Antibody Fv variants against a Eubacteriales DUF1659 protein

The binder covered a surface of the Eubacteriales DUF1659 domain-containing protein made of strands bearing arginines and glutamine, a largely hydrophobic helix face, and adjoining loops. All structures and outcomes here were computed rather than measured, so they only predict binding.

Target: MAVMSTAKDSIMVVTLQVGLSQLGAPVLRQRSHANVVVAAPDQDVFDVANALYALQQYPVTEVRRDNRFELVNIA

Starting Fv: VH: QVQLVQSGAEVKKPGASVKVSCKASGYTFLAHTIEWVRQAPRQGLEWMGEIAPNIGMTRLNQKFKDRVTMTRDTSTSTVYMELSSLRSEDTAVYYCARESQPDYFEYWGQGTLVTVSS VL: DIVMTQTPLSLSVTPGQPASISCRSSQSLVDDGGSNSLYWYLHKPGQPPQLLIYEASNRYSGVPDRFSGSGSGTDFTLKISRVEAEDVGVYYCMQNDADSATFGGGTKVEIK

Computed backbone of the complex, before any changes:
């Protein structure tokens, strides 16, 4: 019995800090960008995320990549 | 004074495409995303997607992803929304809006009526 | 997809009386920092939509203090303490999460 993982899609999720709450906790906003090329290196995804928001007023605090796979029995 | 000025009304036949423009002024064009929202007759507001004009990257409502293309021309501070394979249910007023990063749609264009009829 | 449900569909109000509009989301709108991604817009006849309330409870610049927003998670309310003639139009709640923005169906407010 053999199982193969097939990549289906990749989503880049960028977190921006837009302020602080009254208790000093960060106020965060996220934006998802679908259609990331599945084969794209993580460095390229990171560079695009930072380029996307480079001119905007709020800093990027996290870049996350969510990958989805299909598992199939090839035996 | 932030302004978003849209192209004029369009009449199209089913199966055609329409391209609506939104010219921005009064702020740093590359620093804010532009949203597209439509309203069909007797219906509510429906978000179509957004474009970040600095690199042309989009975030699209999945309902429209196969029929909508959003582009921009940074030299004229203009964004475009193109909707293809038009149907009668695409008859609507189409709005562009500038997002206040990161969250709400702060400034709106005047709207563009697109009518799809045989 | 997050479904946004507004009630009532329409509201006919005597001038000077309060109005209350409910918005319910199919999923919690609280972000990781405890803020709610919930916004209220007013669409007056002949004008584009205008922002009233952001992050569930904050009045946008220039919005009269008779408008207030409240609620958290899935259950939100817009209140107008004293409705005026200029408040006529359709009110929409909107969520704007990482994936998409979604509007409620709208609540038409008119003066009796």

H: and L: mark the binder's heavy and light chains, and unprefixed residues belong to the target. Numbering is sequential along each chain. The reference was the best design so far, initially the starting Fv.

Design 1. H:T58K + L:S37Q + L:D97Q ranked far worse than the start. The original residues only grazed the target: H:Thr58 at His33, L:Ser37 at Arg29, and L:Asp97 at Gln30 and Arg31. No reliable pose emerged, though a more positive binder may have suited these arginines poorly.

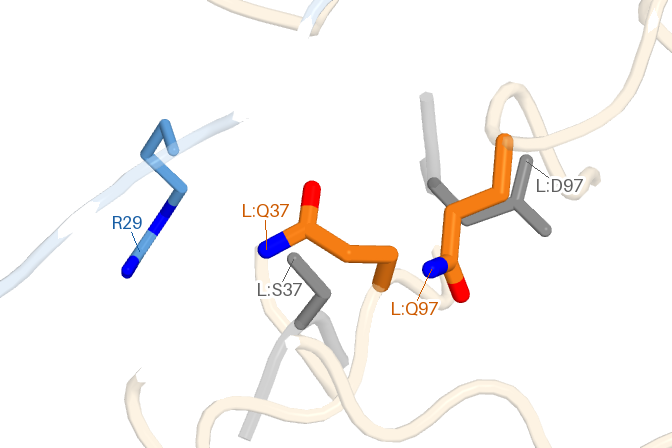
L:D97Q and L:S37Q with Arg29, showing old side chains in gray, new ones in orange and target residues in blue. These views use one predicted model apiece and draw its polar contacts as dashes; the description keeps to bonds found in a majority of the models.

Design 2. H:R59V + H:D103H + L:S35T came out far behind in the prediction. H:Arg59 had pressed against the like-charged Arg31, H:Asp103 had formed a salt bridge with Arg29, and L:Ser35 had brushed Val27 and Arg29. Removing the bridge may have mattered, but the variant could not be placed reliably.

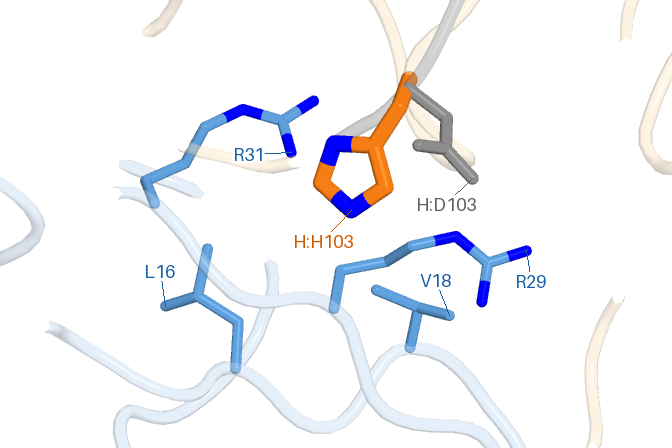
H:D103H laid onto the reference pose, with Leu16, Val18, Arg29 and Arg31.

Design 3. H:S100D + H:P102L + L:G33Y ranked far better and became the reference. In CDR-L1, glycine had scarcely reached Pro26, whereas tyrosine lay across Thr15, Leu28, Arg29 and Gln30. In CDR-H3, H:Leu102 kept proline's Tyr58 contact and backbone hydrogen bond to Arg31 but left Leu16, Val18 and Arg29, while H:Asp100 just reached Gln57. The pose shifted, parting H:Arg59 from Arg31 and giving H:Gln101 contacts with Leu16, Arg31 and Gln57. The added aromatic surface plausibly helped, although no mutation was isolated.

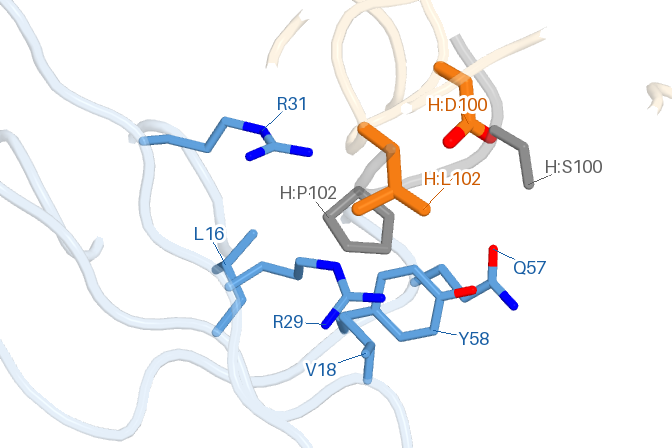
H:P102L and H:S100D with Leu16, Val18, Arg29, Arg31, Gln57 and Tyr58.

Design 4. H:M57D alone ranked far worse. This CDR-H2 methionine had rested on Leu52 of the helix, while aspartate hardly reached Val48. H:Leu30 also lost Leu55, and H:Asn54 its hydrogen bond to Leu52. A short, charged side chain was probably a poor match for this nonpolar patch.

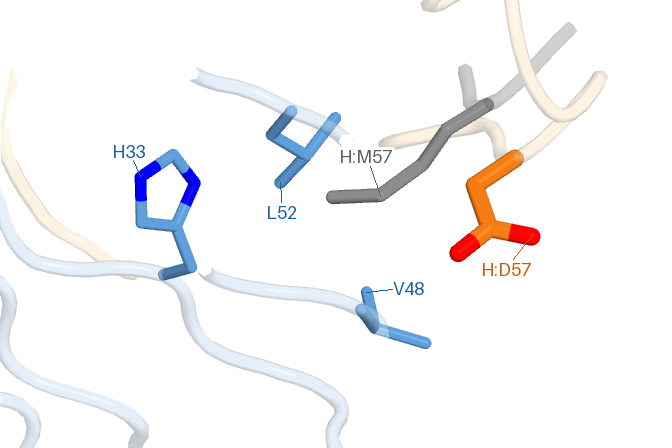
H:M57D with His33, Val48 and Leu52.

Design 5. With H:A31L + H:I55L + L:D97H, the design fell far behind. H:Ala31 had sat against Leu55 and H:Ile55 against Leu52, while L:Asp97 had skimmed Ser32. Both heavy-chain positions stayed hydrophobic, so shape may have mattered, but without a dependable pose the cause remained open.

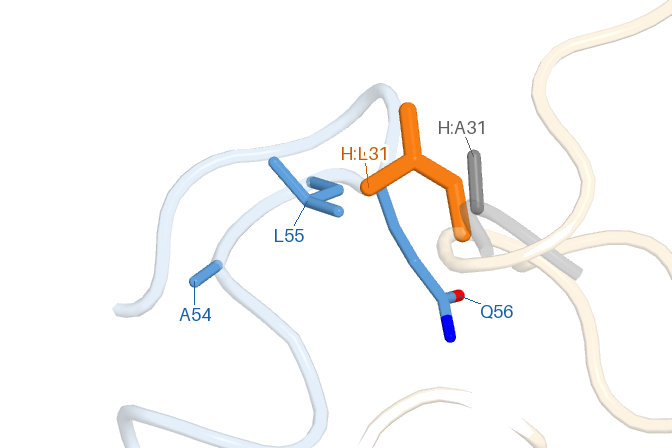
H:A31L laid onto the reference pose, with Ala54, Leu55 and Gln56.

Design 6. H:I55V + L:Y33P + L:D99N ranked much worse. The mutations shortened a side chain touching Leu52, removed the ring covering Thr15 and Leu28 through Gln30, and neutralized an aspartate bordering Ala34 and Asn35. Lost packing was a plausible cause, though the new pose was uncertain.

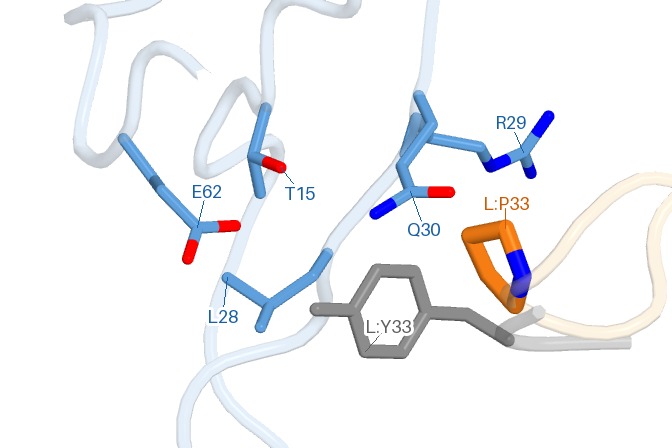
L:Y33P with Thr15, Leu28, Arg29, Gln30 and Glu62.

Design 7. H:D103S + L:Y39T came out ahead, and both mutations were carried forward. H:Asp103, salt-bridged to Arg31 since the pose shift, became a serine that still touched it, and L:Thr39 lacked tyrosine's faint contact there. Arg31 lost its links to H:Leu102 and L:Glu55 and paired with H:Glu99, despite again lying near H:Arg59. This exchange of partners may have been favorable, but neither mutation could be credited alone.

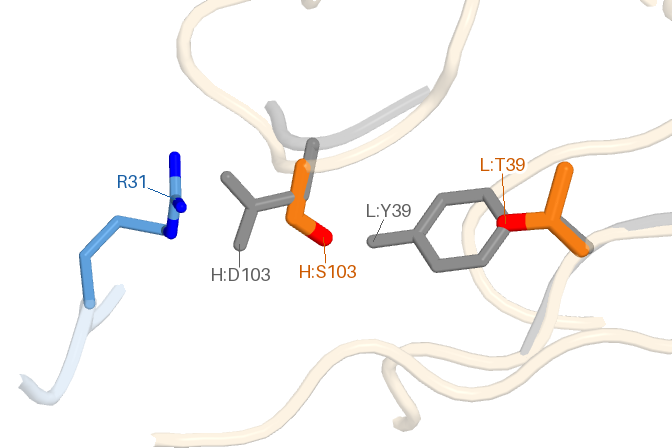
H:D103S and L:Y39T with Arg31.

Design 8. H:Q101Y + H:L102F + H:S103Y ranked far worse than the new reference. H:Gln101 had hydrogen-bonded to the backbones of Gln57 and Tyr58 and, through its own backbone, to Arg31. Tyrosine there kept only the packing against Tyr53 and Gln56. H:Phe102 added Leu16 and Val18, while H:Tyr103 merely grazed Gln30 and Arg31. Aromatic bulk apparently could not replace the hydrogen bonds.

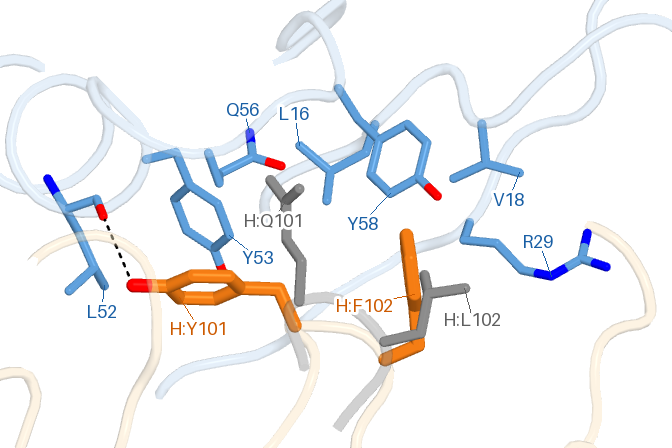
H:Q101Y and H:L102F with Leu16, Val18, Arg29, Leu52, Tyr53, Gln56 and Tyr58.

Design 9. The prediction put L:Y33I + L:E55R + L:A98E far behind. L:Ile33 held Leu28 and Gln30 but not Thr15 or Arg29. Reversing the charge of L:Glu55 traded its Arg29 salt bridge for contact with Val27. As the pose shifted, the backbone pairing at L:Glu98 moved from Ala34 to Ser32, and H:Gln101 lost Leu16 and Arg31. Any of these changes could have contributed.

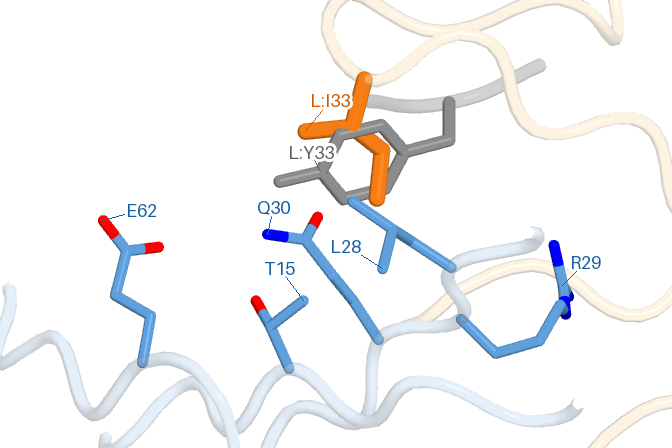
L:Y33I with Thr15, Leu28, Arg29, Gln30 and Glu62.

Design 10. H:N54F + L:D31E + L:Y33T ranked much worse. H:Asn54 had hydrogen-bonded to the backbones of Ala51 and Leu52, whereas phenylalanine only leaned on Ala51. L:Glu31 preserved aspartate's Gln30 contacts, but L:Thr33 missed Thr15 and neighboring L:Asp32 lost a hydrogen bond to Gln30. Polar losses on both chains probably contributed.

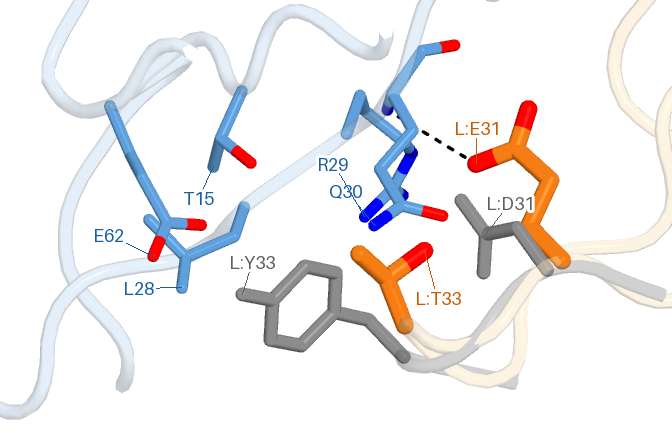
L:Y33T and L:D31E with Thr15, Leu28, Arg29, Gln30 and Glu62.

Design 11. H:N54L + L:Y33N + L:N96I came out far behind. H:Leu54 touched Ala51 without asparagine's hydrogen bonds, and H:Ile55 lost Leu52. L:Asn33 retained only Leu28, and L:Ile96 gave up a marginal Arg31 contact. Losing helix hydrogen bonds and aromatic coverage again seemed costly, though their effects could not be separated.

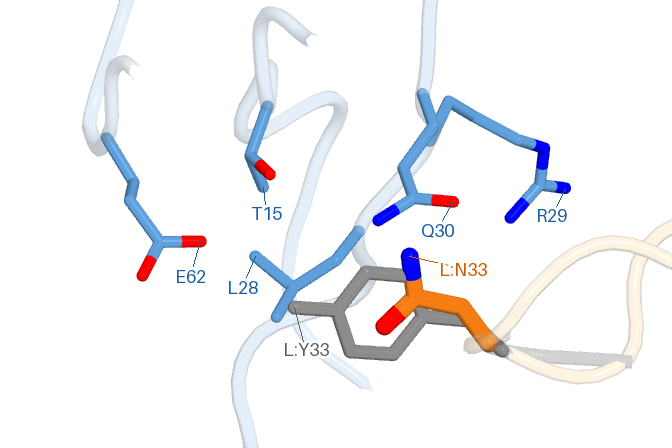
L:Y33N with Thr15, Leu28, Arg29, Gln30 and Glu62.

Design 12. H:S103G ranked better and became the reference. Serine had packed against Arg31, which glycine scarcely met, but H:Ile55 gained Ala51 and H:Leu102 gained Val18. Removing the side chain may have given CDR-H3 the room or flexibility to settle closer.

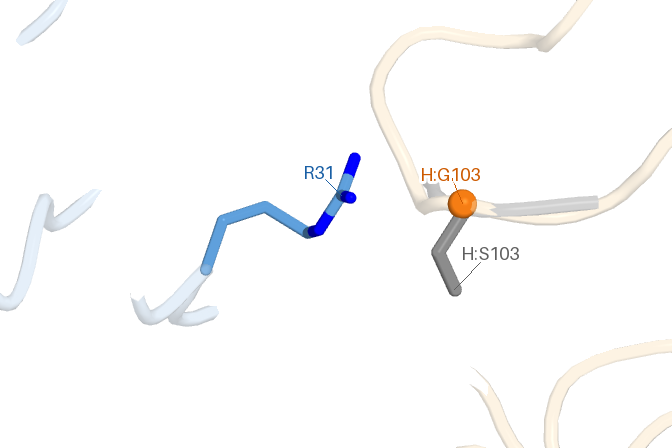
H:S103G with Arg31.

Design 13. With H:I55F + H:G103D + L:E55Y, the ranking was far worse. H:Phe55 kept Ala51 and Leu52, but its neighbors H:Asn54 and H:Met57 both lost Leu52, suggesting crowding. H:Asp103 restored a salt bridge to Arg31. L:Tyr55 touched Arg29 without glutamate's charge pairing, and L:Tyr33 lost that arginine.

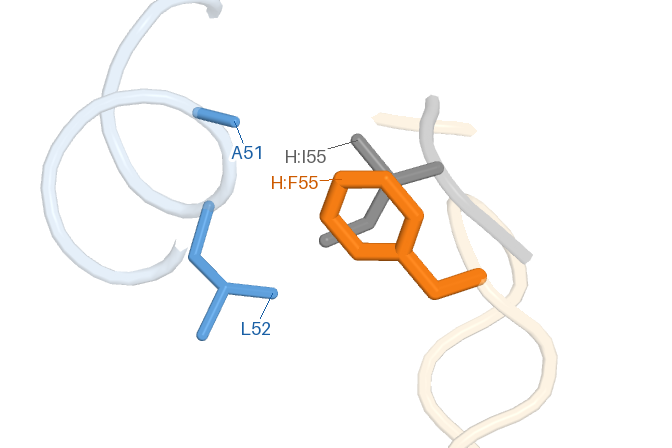
H:I55F with Ala51 and Leu52.

Design 14. H:E99K + H:G103Y + L:D32H fell far behind in the prediction. H:Glu99 had formed a salt bridge with Arg31, and L:Asp32 one with Arg64 while hydrogen-bonding to Gln30. Removing both acids while adding positive charge and bulk near Arg31 probably hurt, although no trustworthy pose was available.

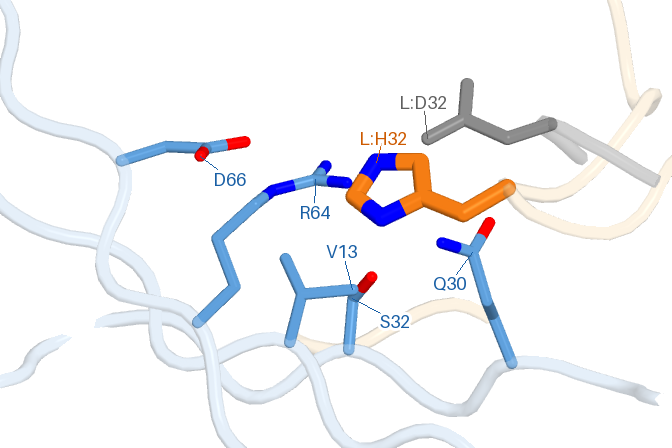
L:D32H laid onto the reference pose, with Val13, Gln30, Ser32, Arg64 and Asp66.

Design 15. H:L30I + L:D31I ranked far worse. H:Ile30 kept the Leu55 contact, but L:Ile31 could not make aspartate's hydrogen bond to the Gln30 backbone. Elsewhere H:Asn54 lost Leu52, H:Ile55 lost Ala51 and H:Leu102 lost Val18. New hydrogen bonds from CDR-H1 to Gln56 apparently did not compensate.

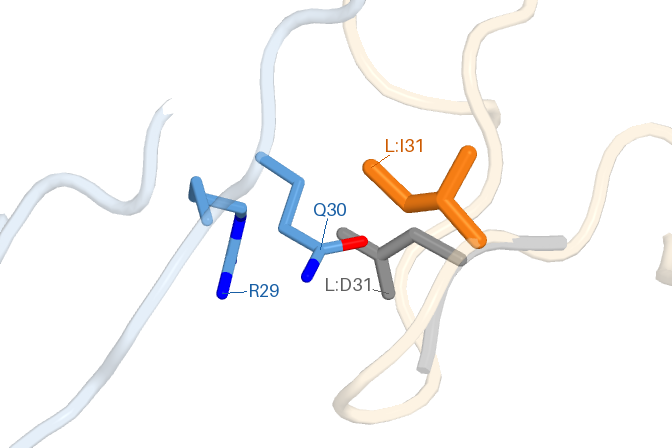
L:D31I with Arg29 and Gln30.

Design 16. H:T33H came out about level and was not kept. This CDR-H1 threonine had only brushed Gln56, whereas histidine hydrogen-bonded to it and to the Leu52 backbone. H:Met57 gained Val48, but H:Asn54 lost its own bond to Leu52, so gains and losses may have cancelled.

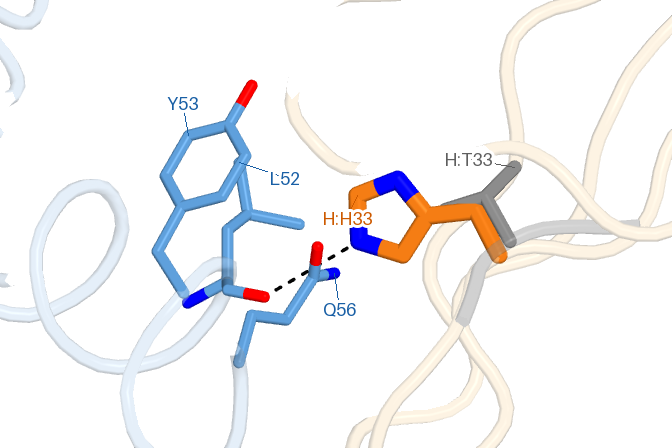
H:T33H with Leu52, Tyr53 and Gln56.

Design 12 was the best overall, ranking far better than the start with a confidently predicted interface. It carried H:S100D + H:P102L + H:D103G + L:G33Y + L:Y39T.

Final Fv: VH: QVQLVQSGAEVKKPGASVKVSCKASGYTFLAHTIEWVRQAPRQGLEWMGEIAPNIGMTRLNQKFKDRVTMTRDTSTSTVYMELSSLRSEDTAVYYCAREDQLGYFEYWGQGTLVTVSS VL: DIVMTQTPLSLSVTPGQPASISCRSSQSLVDDYGSNSLTWYLHKPGQPPQLLIYEASNRYSGVPDRFSGSGSGTDFTLKISRVEAEDVGVYYCMQNDADSATFGGGTKVEIK

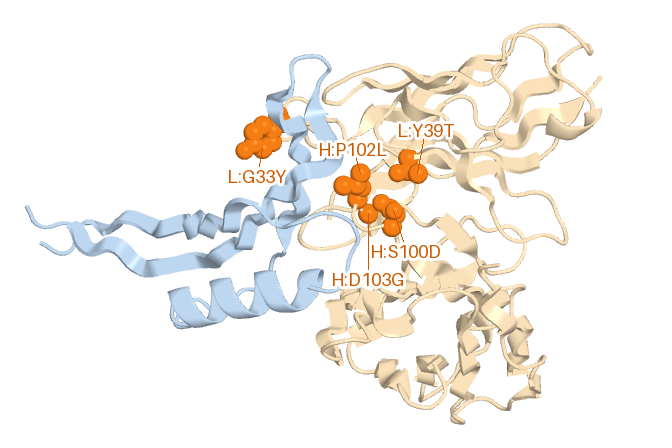
The final complex, with the target pale blue, the binder pale orange and side chains differing from the start as orange spheres.

On the target's strands, the predictions favored a broad aromatic side chain, L:Tyr33, beside L:Asp31 and L:Asp32 hydrogen-bonding to Gln30. They also favored acidic partners for the arginines: L:Glu55 for Arg29, H:Glu99 for Arg31 and L:Asp32 for Arg64. Around the helix, the preferred arrangement was hydrophobic, with H:Leu30 and H:Ala31 on Leu55 and H:Ile55 and H:Met57 on Leu52, while H:Asn54 bonded to the backbone. CDR-H3 fared best with the hydrogen-bonding amide of H:Gln101, nonpolar H:Leu102 and minimal H:Gly103.

The clearest change to avoid was aspartate in place of H:Met57. Designs that filled CDR-H3 with aromatics, made H:Asn54 hydrophobic, replaced L:Tyr33 or removed those acidic partners were also predicted to bind far worse, although each of these changes was tested only alongside others.